The target is an antitoxin Xre/MbcA/ParS toxin-binding domain-containing protein from Alcanivorax sp. 1008.

Target sequence: MYPETSLNEGLMAGANKPQPTKRIATALAADVLGSPENAKAWLNTPNAALGSKKPADLLSTQAGTNQVCSVLYAIQYGGAV

Starting antibody Fv, with heavy (HC) and light (LC) chains each numbered sequentially: VH: EVQLVESGGGLVQPGRSLTLSCGASGFTFSDYRMHWVRQAPGKGLEWVSGIRRYGAITGYADSVKGRFIISRDNAKNSLYLHMRSLTAEDTALYYCAKLYTKSRGQRNPFDYWGQGTLVTVSS VL: QSVLTQPPSVSAAPGQKVAISCSGSTSNIGGGILSWYQQFPGTAPKLLLYDANKRASGIPDRFSGSKSGTSATLGITGLQTGDEAVYFCSTEEPPDEQVLFGGGTKLTVL

A model of the two together, with the target as the first chain:
């Protein structure tokens, strides 16, 4: 069994590329924010970069999941969010 | 003192499998992404695979996708590369590495590399 | 798969300066995180510059870097024979886990 890179599946955003799943977004949050506990807190806190919605509430749609991952990449690379 | 020590290389026949190991010490292994980077004799560097700190997110170069599996065991400070369906093009010195990754708040960027373990794929 | 292109070799006399180019694309150099690595014969690579232009610990200021569009440059002034090495550019592409290395540039100090 191959552990596929779930991030590659979710972050190849484009017409012909796989998009992130909720599982990938959650794993990315834990990695970027330093712990599963920090990820849980962040996912359940309204976020101005997401229109003051909780990131967890956006994970029910593909568009919302893409937005959450974009915010997490901005955090990882030093963006203020 | 940081150490990354690769092992498991050797001479193998084409089509066979091999597992490389890397033991880490002197830093908090579980905080960092880890990578395998290879260098064929007399050639440049080729990134092979990477894995994030919790093991759920991995990446692979196109040349090894479907054949190689990266994994880690943070309790043992260990990184692994399981290689299947080896060909002569996989002959290289394989480095275990912590590469620079940009992250918010980082003040003193650093990288760590082992000395490498040689894999030779030959009939 | 993306490619980073470097000249295979450059040379200059001690005390002179040299520039090593790295050419890529919007997906790697343009949008990614650029680093430079130095490798002496028989040793592992070591980080030289990060974030395109910042020096790793212990690297003297005669090493400099820049990035513009889809190209990057490593500059070395006051060349010393101890600078003979292979220099690799490297990018981390969003999404993240993909890392590229250039083919490497062998610097000879004559």
């Amino acid at each position: 069994m191959y552990p596929e890179t779930s991030l590659n599946e979710g972050l190849m955003a484009g017409a012909n590329k796989p998009q992130p799943t909720k599982r990938i977004a959650t794993a990315l949050a834990a990695d970027v924010l330093g712990s599963p506990e920090n990820a849980k807190a962040w996912l359940n806190t309204p976020n101005a970069a997401l229109g003051s919605k909780k990131p967890a509430d956006l994970l029910s749609t593909q568009a919302g999941t893409n937005q959450v991952c974009s915010v997490l990449y901005a955090i990882q690379y030093g963006g203020a969010v | 003192e940081v150490q990354l020590v690769e092992s498991g290389g050797g001479l193998v026949q084409p089509g066979r499998s091999l597992t490389l190991s890397c033991g880490a010490s002197g830093f908090t292994f579980s905080d960092y992404r880890m990578h395998w980077v290879r260098q064929a004799p007399g050639k440049g560097l080729e990134w092979v695979s990477g894995i994030r700190r919790y093991g759920a997110i991995t990446g692979y170069a196109d040349s090894v996708k479907g054949r190689f599996i990266i994994s880690r065991d943070n309790a043992k400070n260990s990184l692994y590369l399981h290689m299947r369906s080896l060909t002569a093009e996989d002959t290289a010195l394989y480095y275990c590495a912590k590469l620079y990754t940009k992250s918010r708040g980082q003040r003193n960027p650093f990288d760590y590399w082992g000395q490498g373990t040689l894999v030779t794929v030959s009939s | 798969q993306s490619v980073l292109t470097q000249p295979p070799s450059v040379s200059a006399a001690p005390g002179q300066k040299v520039a090593i180019s790295c050419s890529g694309s919007t997906s790697n150099i343009g949008g990614g995180i650029l680093s430079w690595y130095q490798q002496f014969p028989g040793t592992a690579p070591k980080l030289l510059l990060y974030d395109a232009n910042k020096r790793a610990s212990g690297i003297p200021d005669r090493f400099s870097g820049s990035k513009s569009g889809t190209s990057a440059t490593l500059g070395i002034t006051g060349l010393q024979t101890g600078d003979e090495a292979v220099y690799f550019c490297s990018t981390e592409e969003p999404p993240d886990e993909q890392v590229l290395f250039g083919g490497g540039t062998k610097l000879t100090v004559l």

All structures and effects on binding here are computed predictions, not measurements, and may be mistaken.

## Step 1: HC 56, LC 95 and 96

HC A56 grazes target A27, LC P95 rests on target Y73, and LC D96 brushes target L7. What follows from A to L at HC position 56, P to L at LC position 95 and D to N at LC position 96?

The variant is expected to be a stronger binder and becomes the parent sequence. HC L56 packs against target R23 and A27, while the new LC residues touch only lightly. As the pose shifts, LC E97 gains a hydrogen bond to target Y73 and HC R104 loses its backbone bond to target Q76. Leucine's better coverage of the helix may explain the gain, though no replacement is isolated.

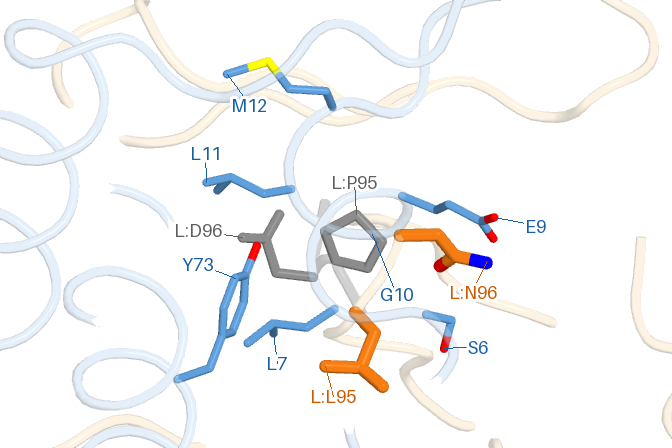
P to L at LC position 95 and D to N at 96, with old side chains gray, new ones orange, and target residues including L7, L11 and Y73 blue. Here and below, any dashes link polar atoms that lie close in one sampled model; the text follows the consensus of the predictions, so the two can differ.

## Step 2: HC 52 and 57, LC 33

HC R52 lies against target L28, salt-bridges D31 and hydrogen-bonds Q76. HC I57 covers target I24, A27 and L28, and LC I33 meets target Y77. How do R to K at HC position 52, I to F at HC position 57 and I to L at LC position 33 fare?

They come out far behind in the prediction, with no reliable placement on the target. The charge survives, but lysine may not reproduce arginine's hydrogen bonding, and phenylalanine may crowd the helix.

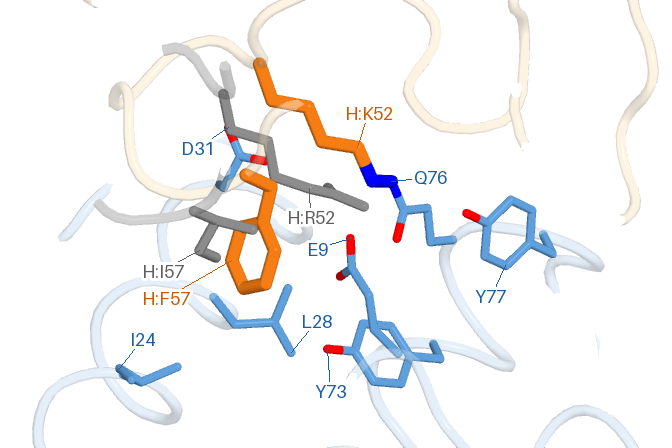
R to K at HC position 52 and I to F at 57, with target I24, L28, D31 and Q76.

## Step 3: HC 56, LC 95

HC L56 sits on target R23 and A27, and LC L95 skims target S6, L7 and L11. What about L to K at HC position 56 with L to I at LC position 95?

This is predicted to weaken binding greatly, leaving the pose uncertain. Repulsion between lysine and target R23 is a plausible cause.

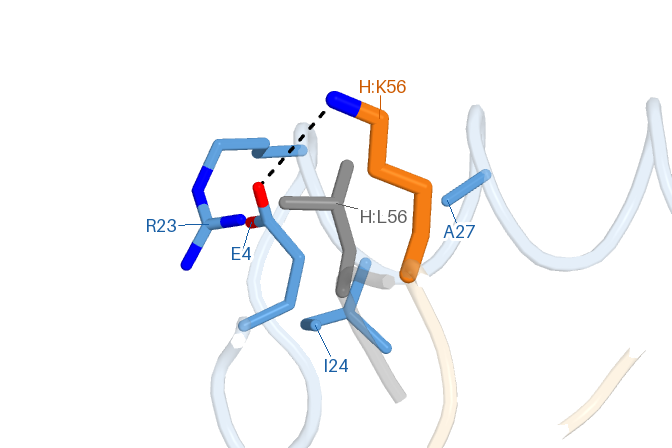
L to K at HC position 56, with target R23 and A27.

## Step 4: HC 33 and 52, LC 96

HC R33 grazes target Q76 and Y77, HC R52 pairs with target D31, and LC N96 brushes target L11. What comes of R to L at HC position 33, R to F at HC position 52 and N to Q at LC position 96?

A much weaker binder is expected, and its contacts cannot be trusted. Phenylalanine cannot form the salt bridge, which probably contributes.

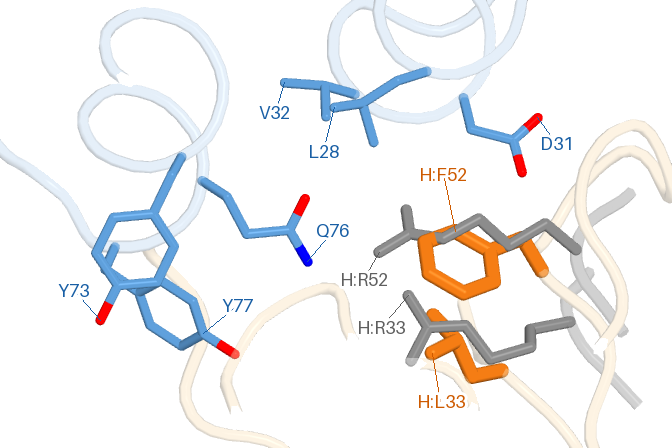
R to F at HC position 52 and R to L at 33, with target D31, Q76 and Y77.

## Step 5: HC 52 and 56, LC 92

HC R52 and L56 meet target D31 and R23 respectively, while LC E92 hydrogen-bonds target Y77. What happens with R to I at HC position 52, L to E at HC position 56 and E to I at LC position 92?

Predicted binding weakens sharply, and no dependable pose emerges. Any attraction between the new glutamate and target R23 seems insufficient to offset removing the polar partners of target D31 and Y77.

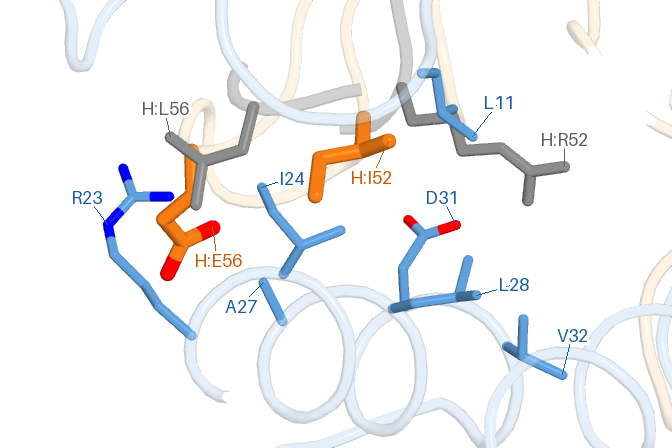
R to I at HC position 52 and L to E at 56, with target R23 and D31.

## Step 6: HC 52, 54 and 104

HC R52 pairs with target D31, HC Y54 covers target A30 and D31, and HC R104 leans on target I75. Where do R to S at position 52, Y to P at position 54 and R to E at position 104 lead?

The variant falls far behind in the prediction, without a credible pose. Serine is probably too short to reach target D31, and proline may distort the loop.

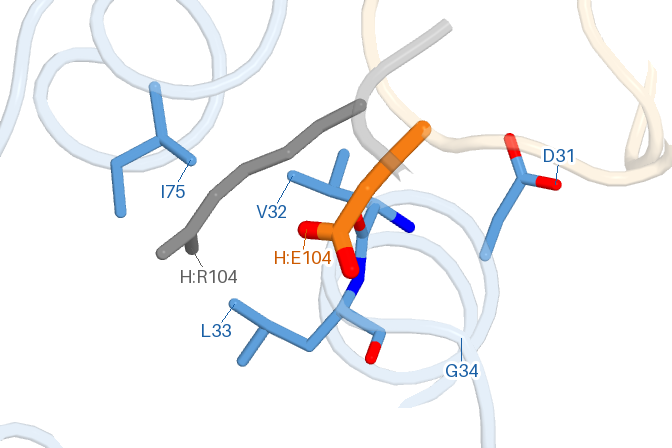
R to E at HC position 104, with target D31, V32 and I75.

## Step 7: HC 102, LC 98

HC K102 only brushes target Q76 and Y77, and LC Q98 has no lasting contact. Do K to R at HC position 102 and Q to R at LC position 98 help or hurt?

They are predicted to strengthen binding, and both enter the parent sequence. In a shifted pose, HC R102 packs against target Y77 and hydrogen-bonds target Q76 through its own backbone. This closer fit may outweigh the contacts lost between HC R53 and target G34, and between LC P94 and target Y73.

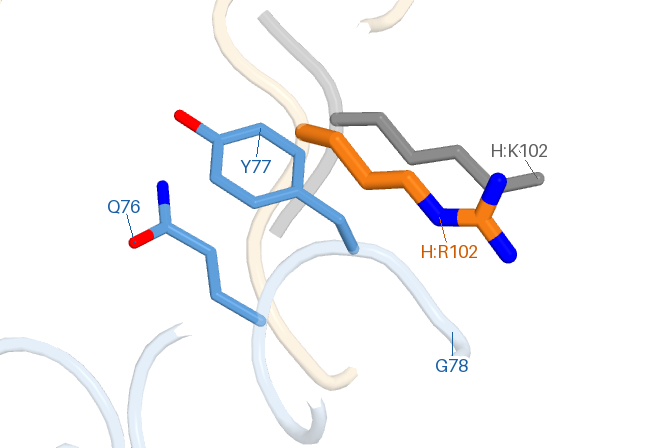
K to R at HC position 102, with target Q76, Y77 and G78.

## Step 8: HC 52 and 57, LC 95

HC R52 and I57 hold the target helix from I24 to D31, and LC L95 now rests on target Y73. How do R to N at HC position 52, I to H at HC position 57 and L to P at LC position 95 compare?

The result is expected to be a far weaker binder, with unresolved contacts. Asparagine lacks the charge to pair with target D31, and histidine may be too polar for target I24 and L28.

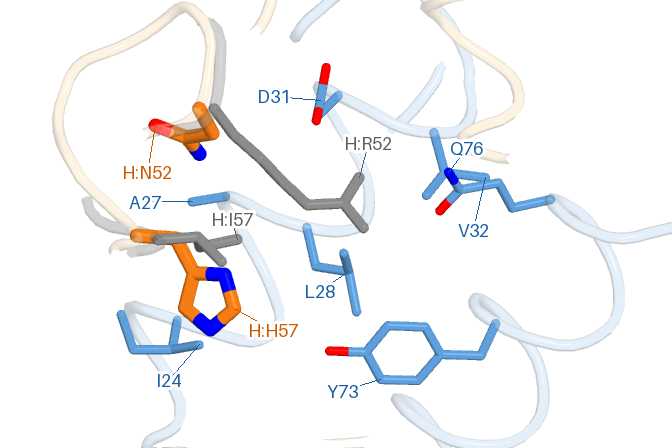
R to N at HC position 52 and I to H at 57, overlaid on the parent's pose with target I24, L28 and D31.

## Step 9: HC 54, LC 92 and 97

HC Y54 covers target A30 and D31, while LC E92 and E97 hydrogen-bond target Y77 and Y73 respectively. What is the effect of Y to V at HC position 54, E to M at LC position 92 and E to Y at LC position 97?

The prediction puts this variant far behind and cannot place it reliably. The target's tyrosine hydroxyls lose their carboxylate partners, a likely cost.

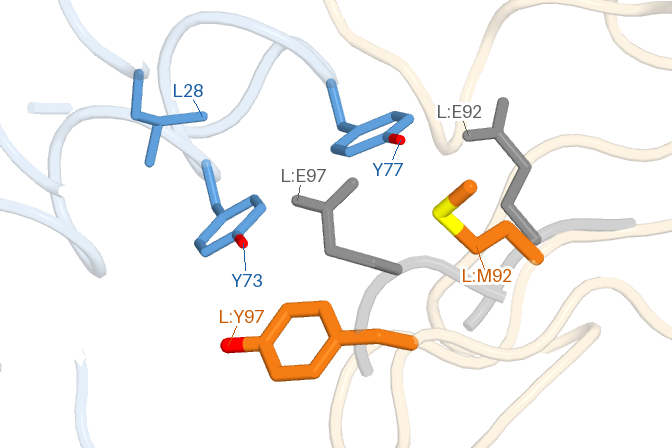
E to Y at LC position 97 and E to M at 92, overlaid on the parent's pose with target Y73 and Y77.

## Step 10: HC 56, 102 and 104

HC L56 meets target R23 and A27, HC R102 engages target Q76 and Y77, and HC R104 skims target V32, L33 and I75. What do L to W at position 56, R to Y at position 102 and R to M at position 104 bring?

They are predicted to weaken binding. The pose moves, with HC W56 keeping leucine's contacts and adding target Y2. HC Y102 merely grazes target Q76, G79 and A80, and HC M104 remains loose. Losing the hold on target Q76 and Y77 may outweigh the added packing.

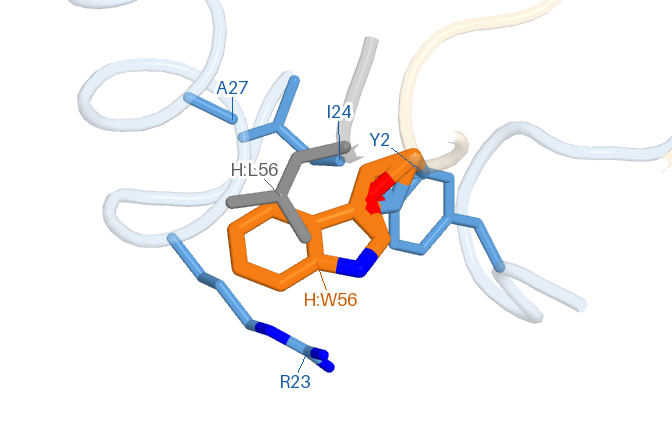
L to W at HC position 56, with target Y2, R23 and A27.

## Step 11: HC 102, LC 97

HC R102 engages target Q76 and Y77, and LC E97 bonds to target Y73. What of R to L at HC position 102 with E to F at LC position 97?

Much weaker binding is predicted, with no settled arrangement. Phenylalanine cannot take over glutamate's hydrogen bond, which may be part of the reason.

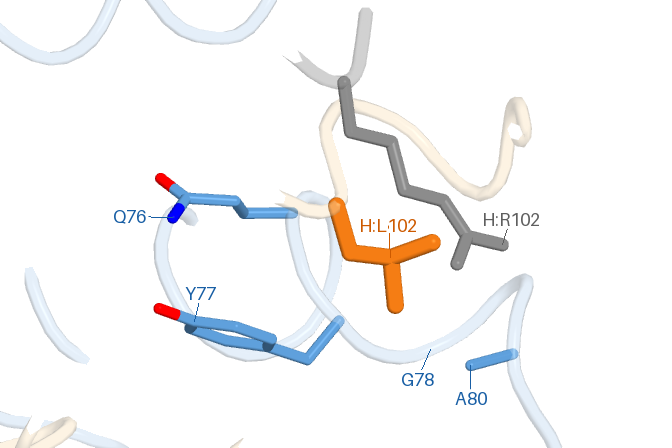
R to L at HC position 102, with target Q76 and Y77.

## Step 12: HC 102, LC 92 and 97

HC R102 and LC E92 both contact target Y77, and LC E97 holds target Y73. How does the design respond to R to Q at HC position 102, E to Y at LC position 92 and E to D at LC position 97?

It comes out far behind in the prediction, its pose in doubt. Aspartate keeps the charge but may fall short of target Y73, while the new tyrosine may crowd target Y77.

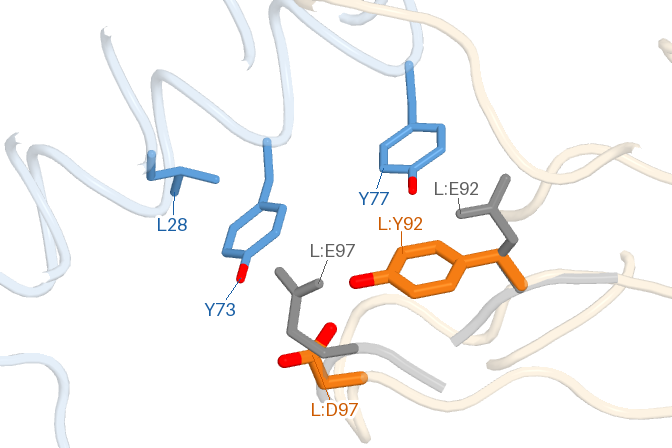
E to D at LC position 97 and E to Y at 92, overlaid on the parent's pose with target Y73 and Y77.

## Step 13: HC 52, 53 and 102

HC R52 and R53 both salt-bridge target D31, and HC R102 lies against target Y77. What results from R to L at position 52, R to L at position 53 and R to H at position 102?

A far weaker binder is expected, with no trustworthy complex. The leucines probably leave target D31 without charged partners.

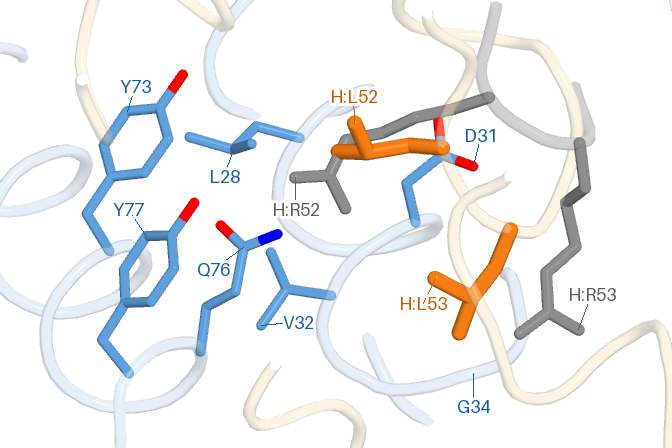
R to L at HC positions 52 and 53, with target D31, G34 and Q76.

## Step 14: HC 54 and 56

HC Y54 covers target A30 and D31, and HC L56 covers target R23 and A27. Which way do Y to R at position 54 and L to Y at position 56 move the design?

They are predicted to weaken binding greatly. No reliable contacts are available to explain why, though either replacement could disturb packing along the helix.

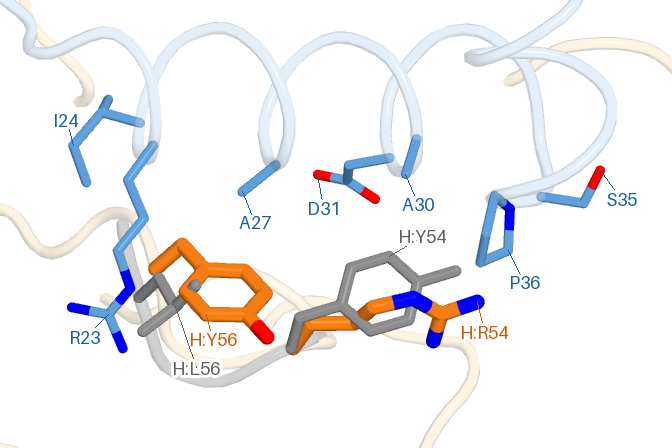
L to Y at HC position 56 and Y to R at 54, overlaid on the parent's pose with target R23, A27, A30 and D31.

## Step 15: HC 56 and 110

HC L56 sits on target R23 and A27, whereas HC F110 makes no persistent target contact. What follows from L to A at position 56 and F to R at position 110?

The pair comes out behind in the prediction. The pose shifts, and HC A56 only skims target R23, I24 and A27. Lost packing is a likely cause, but HC R110, still out of contact, might also unsettle its loop.

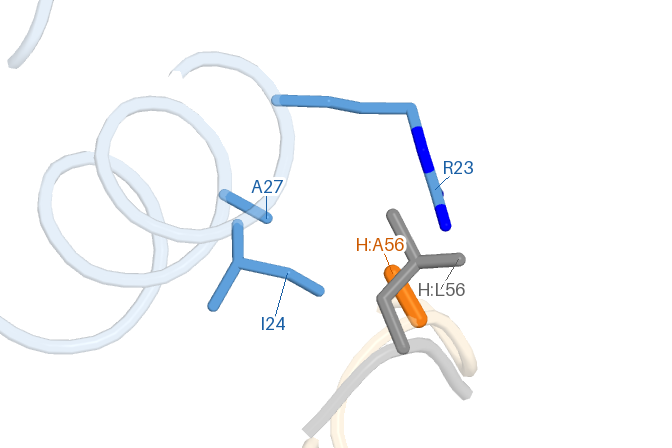
L to A at HC position 56, with target R23, I24 and A27.

## Step 16: HC 102 to 104

HC R102 engages target Q76 and Y77, HC S103 has no regular contact, and HC R104 brushes target V32, L33 and I75. How do R to Y at position 102, S to G at position 103 and R to L at position 104 fare?

Together they are predicted to strengthen binding greatly, giving a new parent sequence. HC Y102 keeps the backbone bond to target Q76, packs against target Y77, G79 and A80, and hydrogen-bonds the backbone of the latter two. HC G103 grazes target Q76, and HC L104 settles on target V32 and Q76. As the pose shifts, HC R53 trades its bond to the target backbone at D31 for one at G34.

The same tyrosine sits loosely in step 10, so context appears to matter. Glycine's flexibility and leucine's nonpolar packing may help seat the ring.

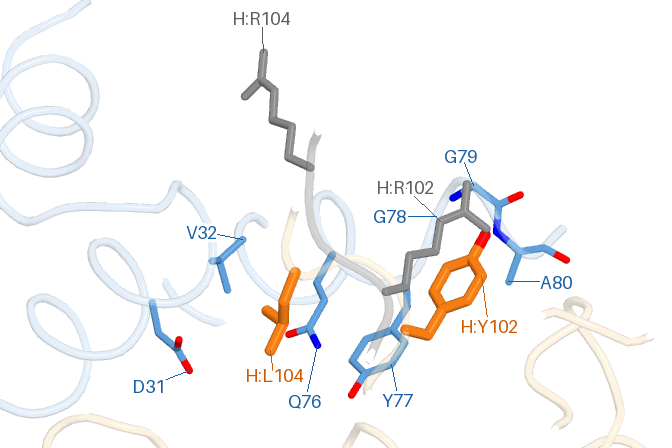
R to Y at HC position 102 and R to L at 104, with target V32, Q76, Y77, G79 and A80.

## Step 17: HC 102, LC 29 and 94

HC Y102 grips target Q76, Y77, G79 and A80, LC I29 has no stable contact, and LC P94 rests on target Y77. What happens with Y to R at HC position 102, I to F at LC position 29 and P to L at LC position 94?

The variant is expected to be a much weaker binder. HC R102 still engages target Q76 and Y77 but misses G79 and A80. LC L94 stays on target Y77, and LC F29 remains out of contact. The shifted pose also brings HC K65 near target K17, so repulsion may compound the loss of tyrosine's contacts.

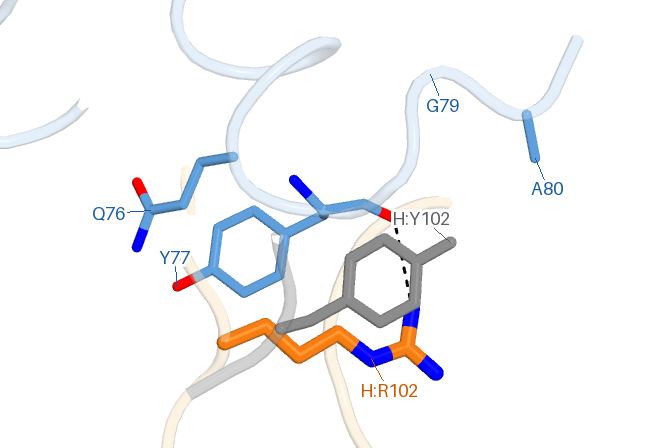
Y to R at HC position 102, with target Q76, Y77, G79 and A80.

## What the predictions favor

The best design in the predictions comes from step 16 and is expected to be a far stronger binder than the start. It carries HC L56, Y102, G103 and L104, with LC L95, N96 and R98.

Final sequence: VH: EVQLVESGGGLVQPGRSLTLSCGASGFTFSDYRMHWVRQAPGKGLEWVSGIRRYGLITGYADSVKGRFIISRDNAKNSLYLHMRSLTAEDTALYYCAKLYTYGLGQRNPFDYWGQGTLVTVSS VL: QSVLTQPPSVSAAPGQKVAISCSGSTSNIGGGILSWYQQFPGTAPKLLLYDANKRASGIPDRFSGSKSGTSATLGITGLQTGDEAVYFCSTEEPLNERVLFGGGTKLTVL

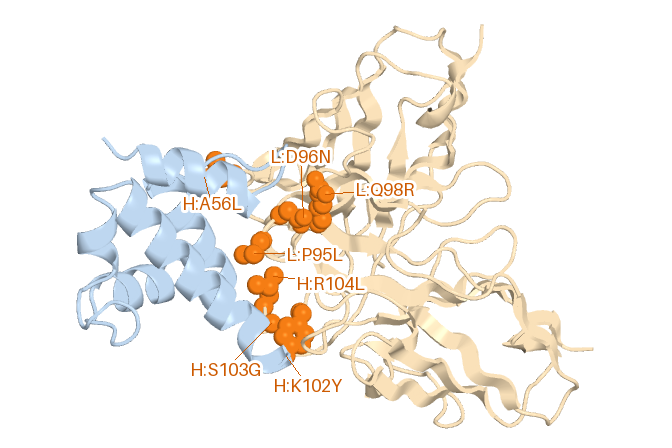
The whole final complex, with the target pale blue, the binder pale orange and side chains that differ from the start as orange spheres.

Along the target helix from R23 to V32, the predictions favor arginines at HC 52 and 53 facing target D31, tyrosine at HC 54, and medium-sized nonpolar side chains at HC 56, 57 and 104. Near the target's C-terminus, they favor glutamates at LC 92 and 97 for target Y77 and Y73, and tyrosine at HC 102 when G103 and L104 follow it. LC I33 adds nonpolar packing there, while LC G31 and G32 make backbone hydrogen bonds with target V81 and A80.

The predictions disfavor variants that replace HC R52 or either of those LC glutamates, even conservatively, or that put a charged, aromatic or very small residue at HC 56. Because every step combines replacements, these preferences for single positions remain inferences.